Student: The target is a type II toxin-antitoxin system VapC family toxin from Cyanobacteriota.

Target sequence: MTSSPQAHRRRNGPRDPGRRVISLPPYVDTCILLSLLVGDHGFTAAETWLSKQDKQPIWISHWVLLELAGVISRNQRRGDFSAVFAVNLRNELEEFRSQTLSLIEPRANHFMQARRWLDHHDALKLRSGDALHLAIAKHQNLKLITADRQLANAAEFVGCPFELI

Starting minibinder: MFEWMRRSREKARKLFNDWKDGNEEVEKILREYSLDDLLYLYDVVKYAILGENPDYKDEVEEFLELIKKLIEEKKKELAKQ

Folding the sequences together gives this model.
Amino acid sequence: MTSSPQAHRRRNGPRDPGRRVISLPPYVDTCILLSLLVGDHGFTAAETWLSKQDKQPIWISHWVLLELAGVISRNQRRGDFSAVFAVNLRNELEEFRSQTLSLIEPRANHFMQARRWLDHHDALKLRSGDALHLAIAKHQNLKLITADRQLANAAEFVGCPFELI
Amino acid sequence: MFEWMRRSREKARKLFNDWKDGNEEVEKILREYSLDDLLYLYDVVKYAILGENPDYKDEVEEFLELIKKLIEEKKKELAKQ
């Protein structure tokens, strides 16, 4: 057995294979789509990111669609979205979905992976929905696109390629 | 793609800045808006313009109050029909 002291200090911590950005198709989480639809403070960064996408599919999952429906419904109930604003959001989402987005169906293995992270890696501070996004992106070999720092930190920890915008 | 939202934000931004700078035409323009157009504008200003203008938060909130007042006036007008 070799006793080289360099074996367990082999890598520079912040330098990973990231000198070369992996060109995987993107998986966009709910917060990115929400900013595009609502036109909030994240709109410009999300729109700029979107404008740079060329020829590869842009992925979401049915979980993203369900989360968006929940956000719209909740904000309409609370009076934070007028009825006309909510209708416009839903129409724009359907147009974008049908013309541009590709959909992944969440599967049992995605939920099982997400649950395992929640059960064993509490320090990641993942919400269950975010854990599901991460599991889908990682299992499907996609690059996670998010504006959520906590989700990006978790992606780095589990080795899922990501872009924080 | 999302050109509609981009145009909505640009329109709201111009209305706010013109109003903030003392342009008296802005309120006259807003009084011609339908109820739905006022409601939509209110939400665009709340979600886009407020965050873009942290140094003018009080002015954005005042603009929102103007739009809210016009919304209530329009609702009362429609209720009498």
């Amino acid at each position: 057995m070799t006793s080289s002291p360099q074996a367990h200090r082999r890598r520079n911590g912040p330098r990973d294979p990231g000198r070369r950005v992996i060109s995987l198709p993107p998986y966009v989480d709910t917060c990115i789509l929400l900013s595009l639809l609502v036109g909030d403070h994240g709109f410009t960064a999300a729109e700029t990111w979107l404008s740079k996408q060329d020829k590869q599919p842009i992925w979401i999952s049915h979980w993203v669609l369900l989360e968006l429906a929940g956000v719209i419904s909740r904000n309409q109930r609370r009076g934070d979205f007028s009825a006309v604003f909510a209708v416009n959001l839903r129409n724009e989402l359907e147009e974008f979905r049908s013309q541009t987005l590709s959909l992944i169906e969440p599967r049992a293995n995605h939920f099982m992976q997400a649950r395992r992270w929640l059960d064993h890696h509490d320090a990641l501070k993942l919400r269950s929905g975010d854990a599901l996004h991460l599991a889908i992106a990682k299992h499907q070999n996609l690059k996670l696109i998010t504006a959520d720092r906590q989700l990006a930190n978790a992606a780095e920890f589990v080795g899922c390629p990501f872009e924080l915008i | 793609m999302f050109e509609w939202m981009r145009r909505s934000r640009e329109k709201a931004r111009k209305l706010f800045n013109d109003w903030k700078d003392g342009n008296e035409e802005v309120e006259k323009i807003l009084r011609e808006y339908s109820l739905d157009d006022l409601l939509y504008l209110y939400d665009v200003v709340k979600y886009a313009i407020l965050g873009e203008n942290p140094d003018y938060k009080d002015e954005v909130e005042e603009f929102l109050e103007l739009i809210k007042k016009l919304i209530e006036e329009k609702k009362k007008e429609l209720a009498k029909q």

Every structure and binding effect we discuss is computed, not measured.

The first design combines W4F, M5F and Y47H. On the target, the binder's Trp4 touches Glu92, its Met5 touches Val38, Gly39 and Phe43, and its Tyr47 lies against Val38, Phe81 and Phe85 while hydrogen-bonding to the Asp80 backbone. Do these mutations compromise recognition of the target?

Tutor: Yes, predicted recognition is compromised, so the starting design remains our template. His47 keeps the tyrosine's contacts and Phe4 adds target Glu95, but Phe5 moves to target Leu36, Leu37 and Phe96. It may be crowding out binder Phe2, which loses both leucines.

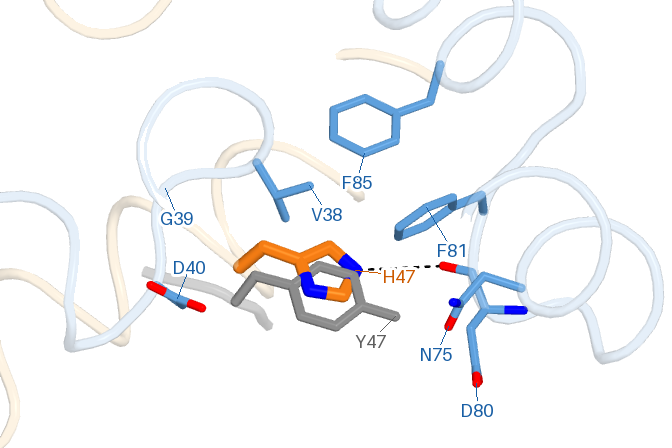
Y47H near target Val38, Asp80, Phe81 and Phe85, with the old side chain gray, the new one orange and target residues blue. Each close-up shows one of several predicted models, with close polar atoms joined by dashes; a bond that most other predictions lack is treated as absent in the text.

Student: Take M5F alone, replacing the methionine that rests on target Val38, Gly39 and Phe43. Tell me whether this variant gains or loses affinity.

Tutor: It loses predicted affinity. The binder shifts, Phe5 again settles on target Leu36, Leu37 and Phe96, and binder Phe2 leaves target Leu36, Leu37 and Phe43. The two rings probably compete for one hydrophobic patch.

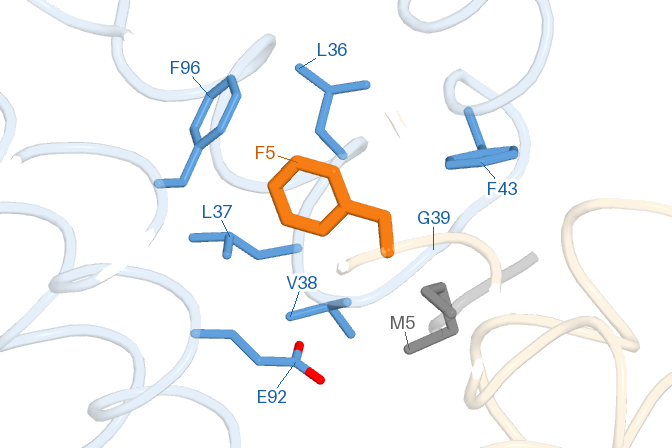
M5F beside target Leu36, Leu37, Val38, Phe43 and Phe96.

Student: Binder Phe2 nestles among target Leu36, Leu37, Phe43, Leu50 and Phe96, while binder Asn17 and Tyr56 make no lasting contact. True or false: compared with the template, F2L with N17L and Y56L changes binding very little.

Tutor: False; modelled binding deteriorates. Leu2 reaches only target Leu36 and Phe96, and binder Met5 loses target Gly39 and Phe43. The other new leucines stay off the interface, so F2L is the likeliest cause, though this design doesn't isolate it.

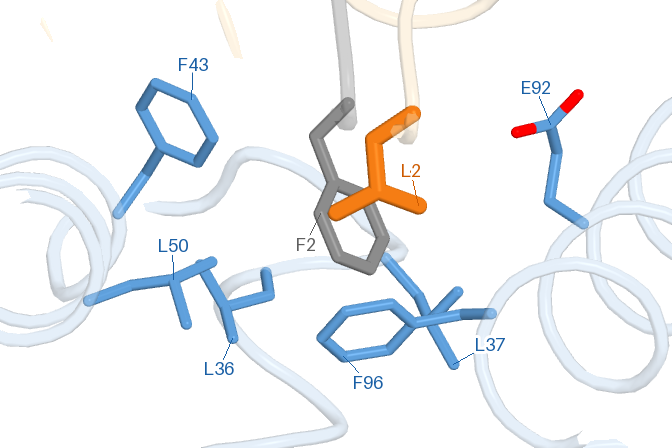
F2L among target Leu36, Leu37, Phe43, Leu50 and Phe96.

Student: Binder Met1 touches target Leu50, Phe96 and Thr100, Trp4 touches target Glu92, and Val44 grazes target Phe85. Do M1T, W4R and V44N together make the association less stable?

Tutor: Yes, it is predicted to become far less stable. Arg4 forms salt bridges with target Glu92 and Glu95, but Thr1 only brushes target Phe96, and binder Phe2 loses target Phe43 and Leu50. Asn44 still grazes target Phe85. The new charge pairs apparently cannot make up for the lost hydrophobic packing.

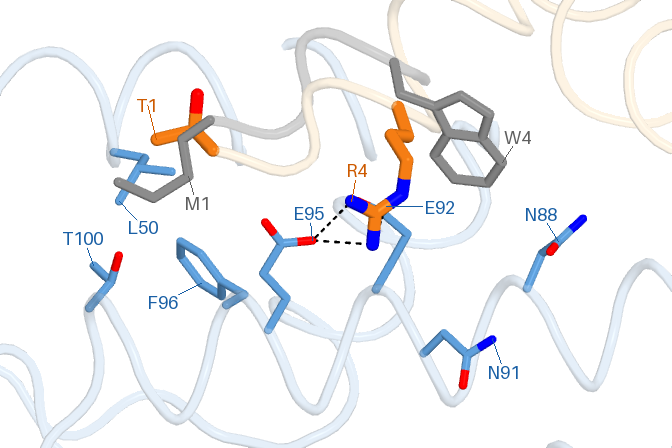
W4R and M1T with target Leu50, Glu92, Glu95, Phe96 and Thr100.

Student: What about F2L alone, removing the ring from target Leu36, Leu37, Phe43, Leu50 and Phe96? Does it compromise recognition?

Tutor: Yes, severely, in the prediction. Leu2 retains only target Leu36 and Phe96, and binder Met5 trades target Val38, Gly39 and Phe43 for Glu92. In this template, the ring seems both to fill the patch and to position its neighbor. The contacts don't explain why the loss is milder alongside N17L and Y56L.

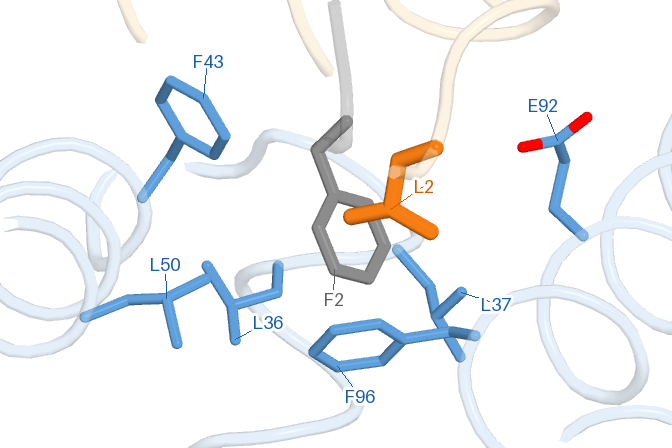
F2L facing target Leu36, Phe43, Leu50, Glu92 and Phe96.

Student: Gly51, in the binder's third helix, has no stable target contact. Tell me whether the G51A variant gains or loses affinity.

Tutor: It is predicted to lose affinity. The added methyl meets target Asp40 and His41, but binder Arg9 loses its hydrogen bond to the Asp40 backbone, Phe2 leaves target Phe43, and Leu39 leaves target Ser82. Even a small addition may nudge distant contacts apart.

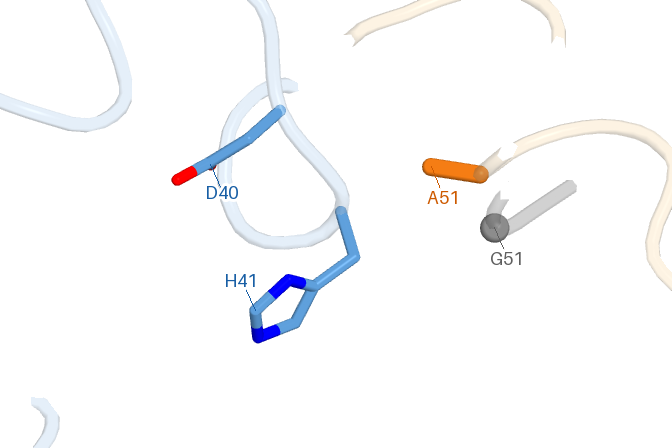
G51A beside target Asp40 and His41.

Student: In the same helix, Tyr47 lies against target Val38, Phe81 and Phe85 and hydrogen-bonds to the Asp80 backbone. True or false: Y47K changes binding very little.

Tutor: False; predicted binding deteriorates sharply, and the binder can no longer be placed reliably, so new contacts are unknown. A flexible, charged lysine is probably a poor substitute for a ring against these nonpolar side chains.

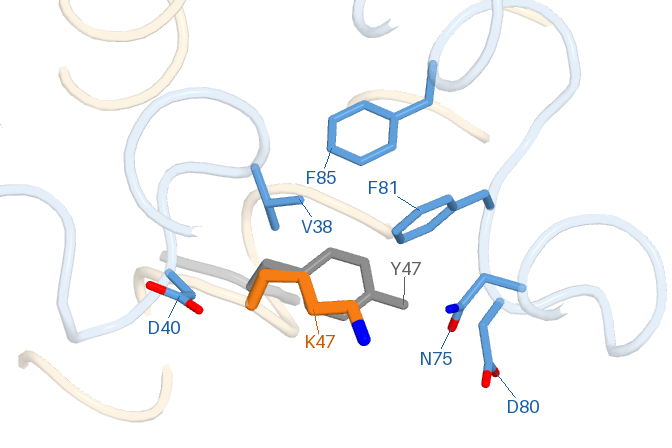
Y47K with target Val38, Asp80, Phe81 and Phe85.

Student: Binder Lys46 also hydrogen-bonds to the backbone of target Asp80. Does K46N make the association less stable?

Tutor: Yes, the computed association is much less stable, with no trustworthy bound arrangement. Asparagine is shorter and uncharged, so it may fail to reach that backbone.

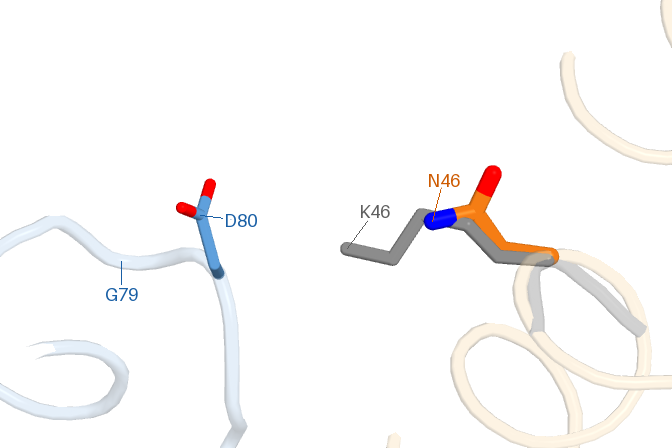
K46N near target Gly79 and Asp80.

Student: Asp36, earlier in that helix, rests on target Val84. Does D36I compromise recognition?

Tutor: Yes, predicted recognition suffers greatly, and where the binder sits becomes uncertain. Isoleucine would seem a natural partner for valine, so that contact doesn't explain the loss. The aspartate might instead help stabilize the binder's own helix.

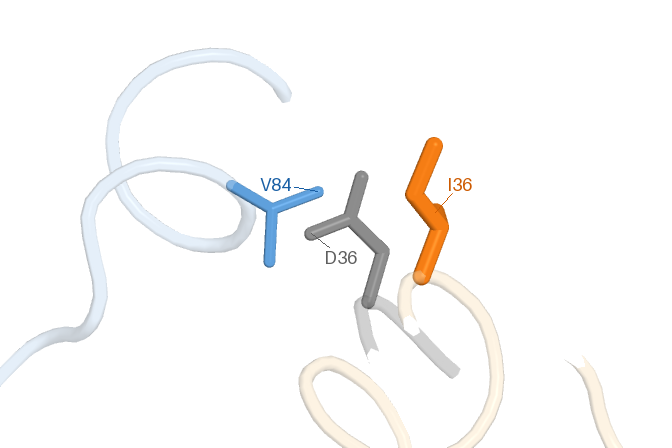
D36I beside target Val84.

Student: Y47L puts leucine where tyrosine meets target Val38, Phe81, Phe85 and the Asp80 backbone. Tell me whether it gains or loses affinity.

Tutor: It loses a great deal of predicted affinity. Leu47 keeps the two phenylalanines but loses Val38 and the hydrogen bond. Hydrophobicity alone seems insufficient. Histidine preserves all those contacts, albeit in an unfavorable combination, suggesting that the site suits a ring able to donate a hydrogen bond.

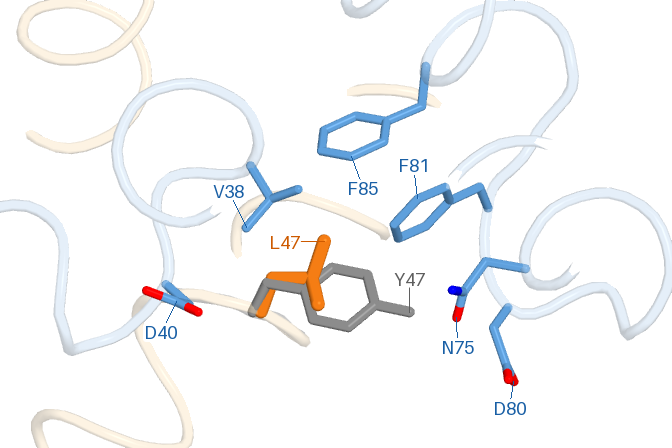
Y47L among target Val38, Asp80, Phe81 and Phe85.

Student: Binder Met1 and Phe2 cover the target patch around Leu50 and Phe96, and Trp4 touches target Glu92. True or false: combining M1S, F2L and W4F changes binding very little.

Tutor: False; binding is expected to deteriorate. Ser1 just skims target Gln99, Leu2 holds only target Leu36 and Phe96, and Phe4 meets target Asn88 and Glu92. Thinner coverage of the hydrophobic patch is a plausible cause.

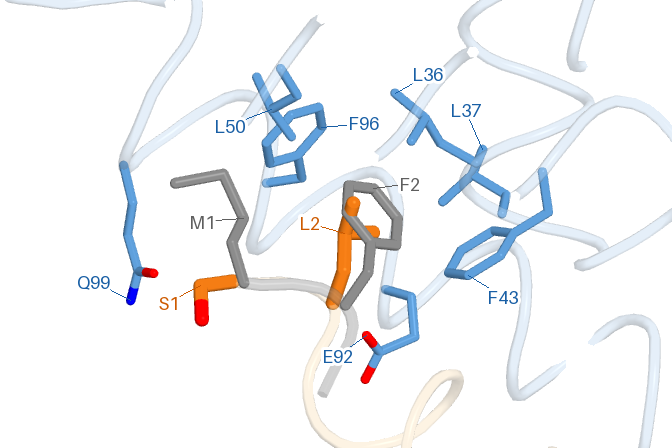
F2L and M1S with target Leu36, Leu50, Phe96 and Gln99.

Student: Binder Tyr40, in the third helix, leans on target Phe85 and Asn88. Does Y40F make the association less stable?

Tutor: Yes, the modelled association becomes less stable, and the template is still the starting design. Phe40 touches the same residues, so the contacts don't reveal why removing the hydroxyl matters.

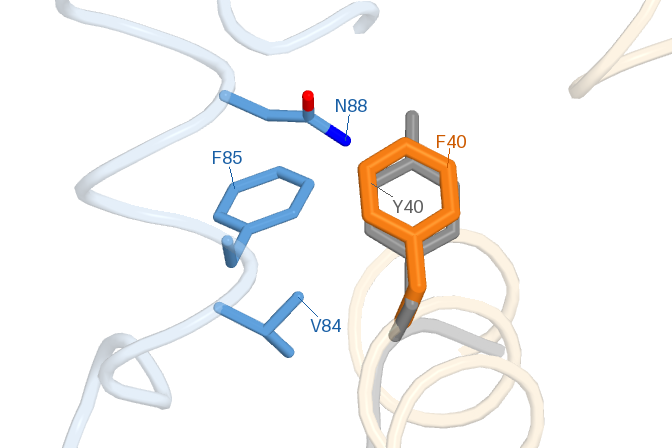
Y40F near target Val84, Phe85 and Asn88.

Student: Now take F2L, Y40L and G51A together. Phe2 fills the patch around target Leu36 and Phe96, Tyr40 touches target Phe85 and Asn88, and Gly51 has no steady partner. Does this combination compromise recognition?

Tutor: No, predicted recognition improves, and all three mutations enter the template. Leu40 sits on target Val84 and Phe85, and Ala51 on target Asp40 and His41. Leu2 touches target Leu36, Glu92 and Phe96, and the binder's backbone at Leu2 and Glu3 hydrogen-bonds to Glu92. Binder Trp4 also gains target Phe85, and Ala48 gains target Gly39.

F2L and G51A are each unfavorable alone, so the mutations probably cooperate, perhaps because a smaller residue at position 40 lets the binder settle differently. Without a design carrying only Y40L, we cannot give it the credit.

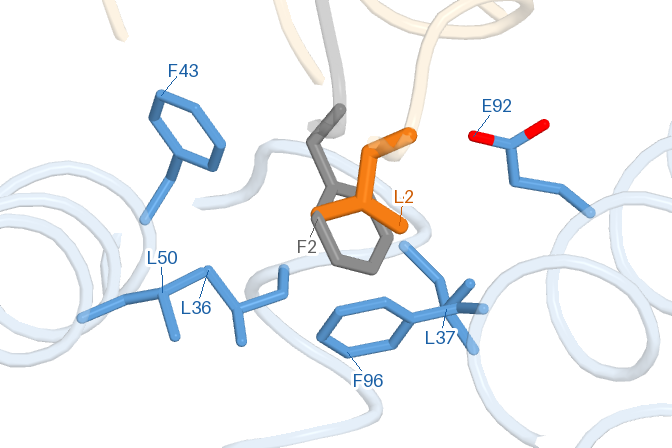
F2L with target Leu36, Phe43, Glu92 and Phe96.

Student: In this template, Trp4 in the first helix touches target Phe85, hydrogen-bonds to target Asn88, and bonds through its backbone to target Glu92. Tell me whether the W4F variant gains or loses affinity.

Tutor: It gains predicted affinity, so W4F joins the template. Phe4 rests on target Asn88 and Glu92, and binder Met5 gains Glu92, while binder Leu2 lets go of target Leu36 and Glu92. These exchanges don't clearly explain the gain. The smaller ring may fit this particular arrangement better, since earlier combinations containing W4F fare worse than their template.

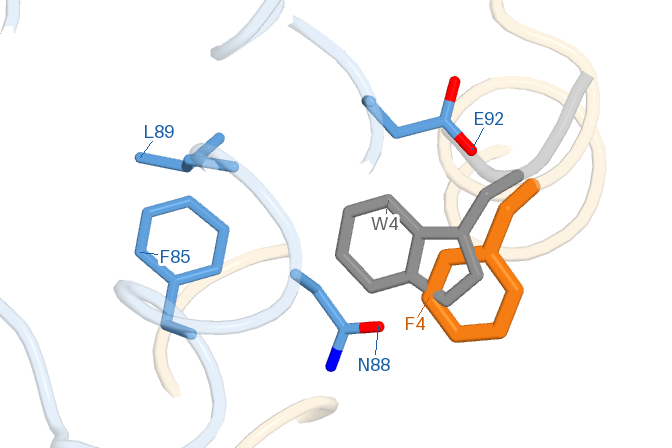
W4F beside target Phe85, Asn88, Leu89 and Glu92.

Student: Binder Asp36 now only grazes target Val84. True or false: compared with the template, D36V changes binding very little.

Tutor: False; computed binding deteriorates, so Asp36 stays. Val36 and binder Leu40 both press on target Val84, but binder Leu39 loses target Ser82. As with isoleucine, a nonpolar side chain branching close to the backbone may suit this helical position poorly.

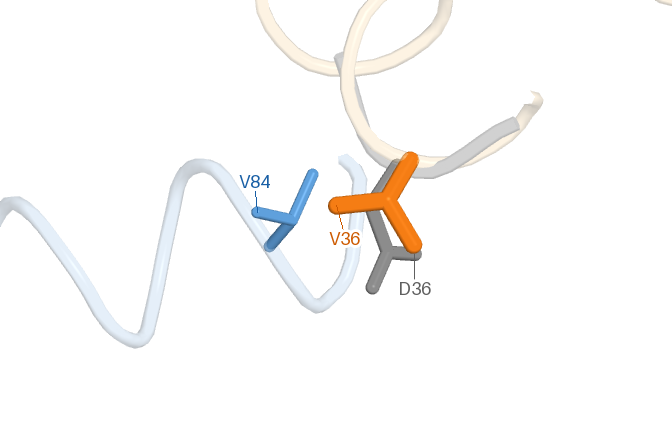
D36V next to target Val84.

Student: Binder Met1 still touches target Leu50, Phe96 and Thr100. Does M1S make the association less stable?

Tutor: No, predicted stability is about the same, and the template keeps Met1. Ser1 holds only target Phe96, but the binder's backbone at Leu2 and Met5 gains hydrogen bonds to target Glu92, which may offset the lost packing.

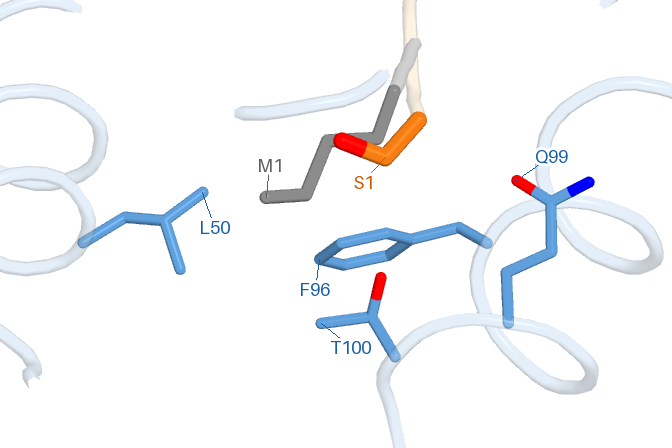
M1S with target Leu50, Phe96, Gln99 and Thr100.

Student: Which design is best overall?

Tutor: The one carrying F2L, W4F, Y40L and G51A. It is predicted to bind far better than the starting design, with a confidently modelled interface.

Its sequence: MLEFMRRSREKARKLFNDWKDGNEEVEKILREYSLDDLLLLYDVVKYAILAENPDYKDEVEEFLELIKKLIEEKKKELAKQ

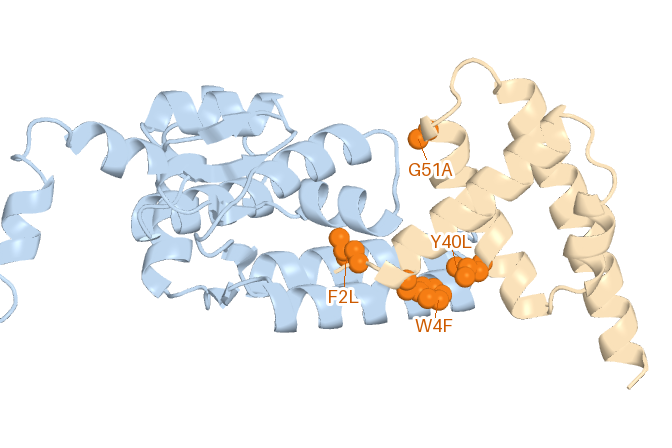
The whole final complex, with the target pale blue, the binder pale orange and side chains that differ from the start as orange spheres.

Student: What does this target want from a binder?

Tutor: The predictions favor a third helix that grips the target's loop from Asp80 to Ser82 and nearby Phe85. Binder Asp43 hydrogen-bonds to target Ser82, the long Lys46 reaches the target's Asp80 backbone, and Tyr47 bonds to that backbone while laying its ring against target Val38, Phe81 and Phe85.

They also favor nonpolar side chains near the binder's N-terminus, facing target Phe96 and its surroundings. Position 2 prefers phenylalanine in the starting design, but leucine works together with Leu40 and Ala51, and that combination prefers Phe4. Position 1 then tolerates serine.

They argue against lysine or leucine at binder position 47, asparagine at 46, isoleucine or valine at 36, and phenylalanine at 5 or 40. An added contact is no guarantee of better predicted binding, so judge each mutation by what happens across the whole interface.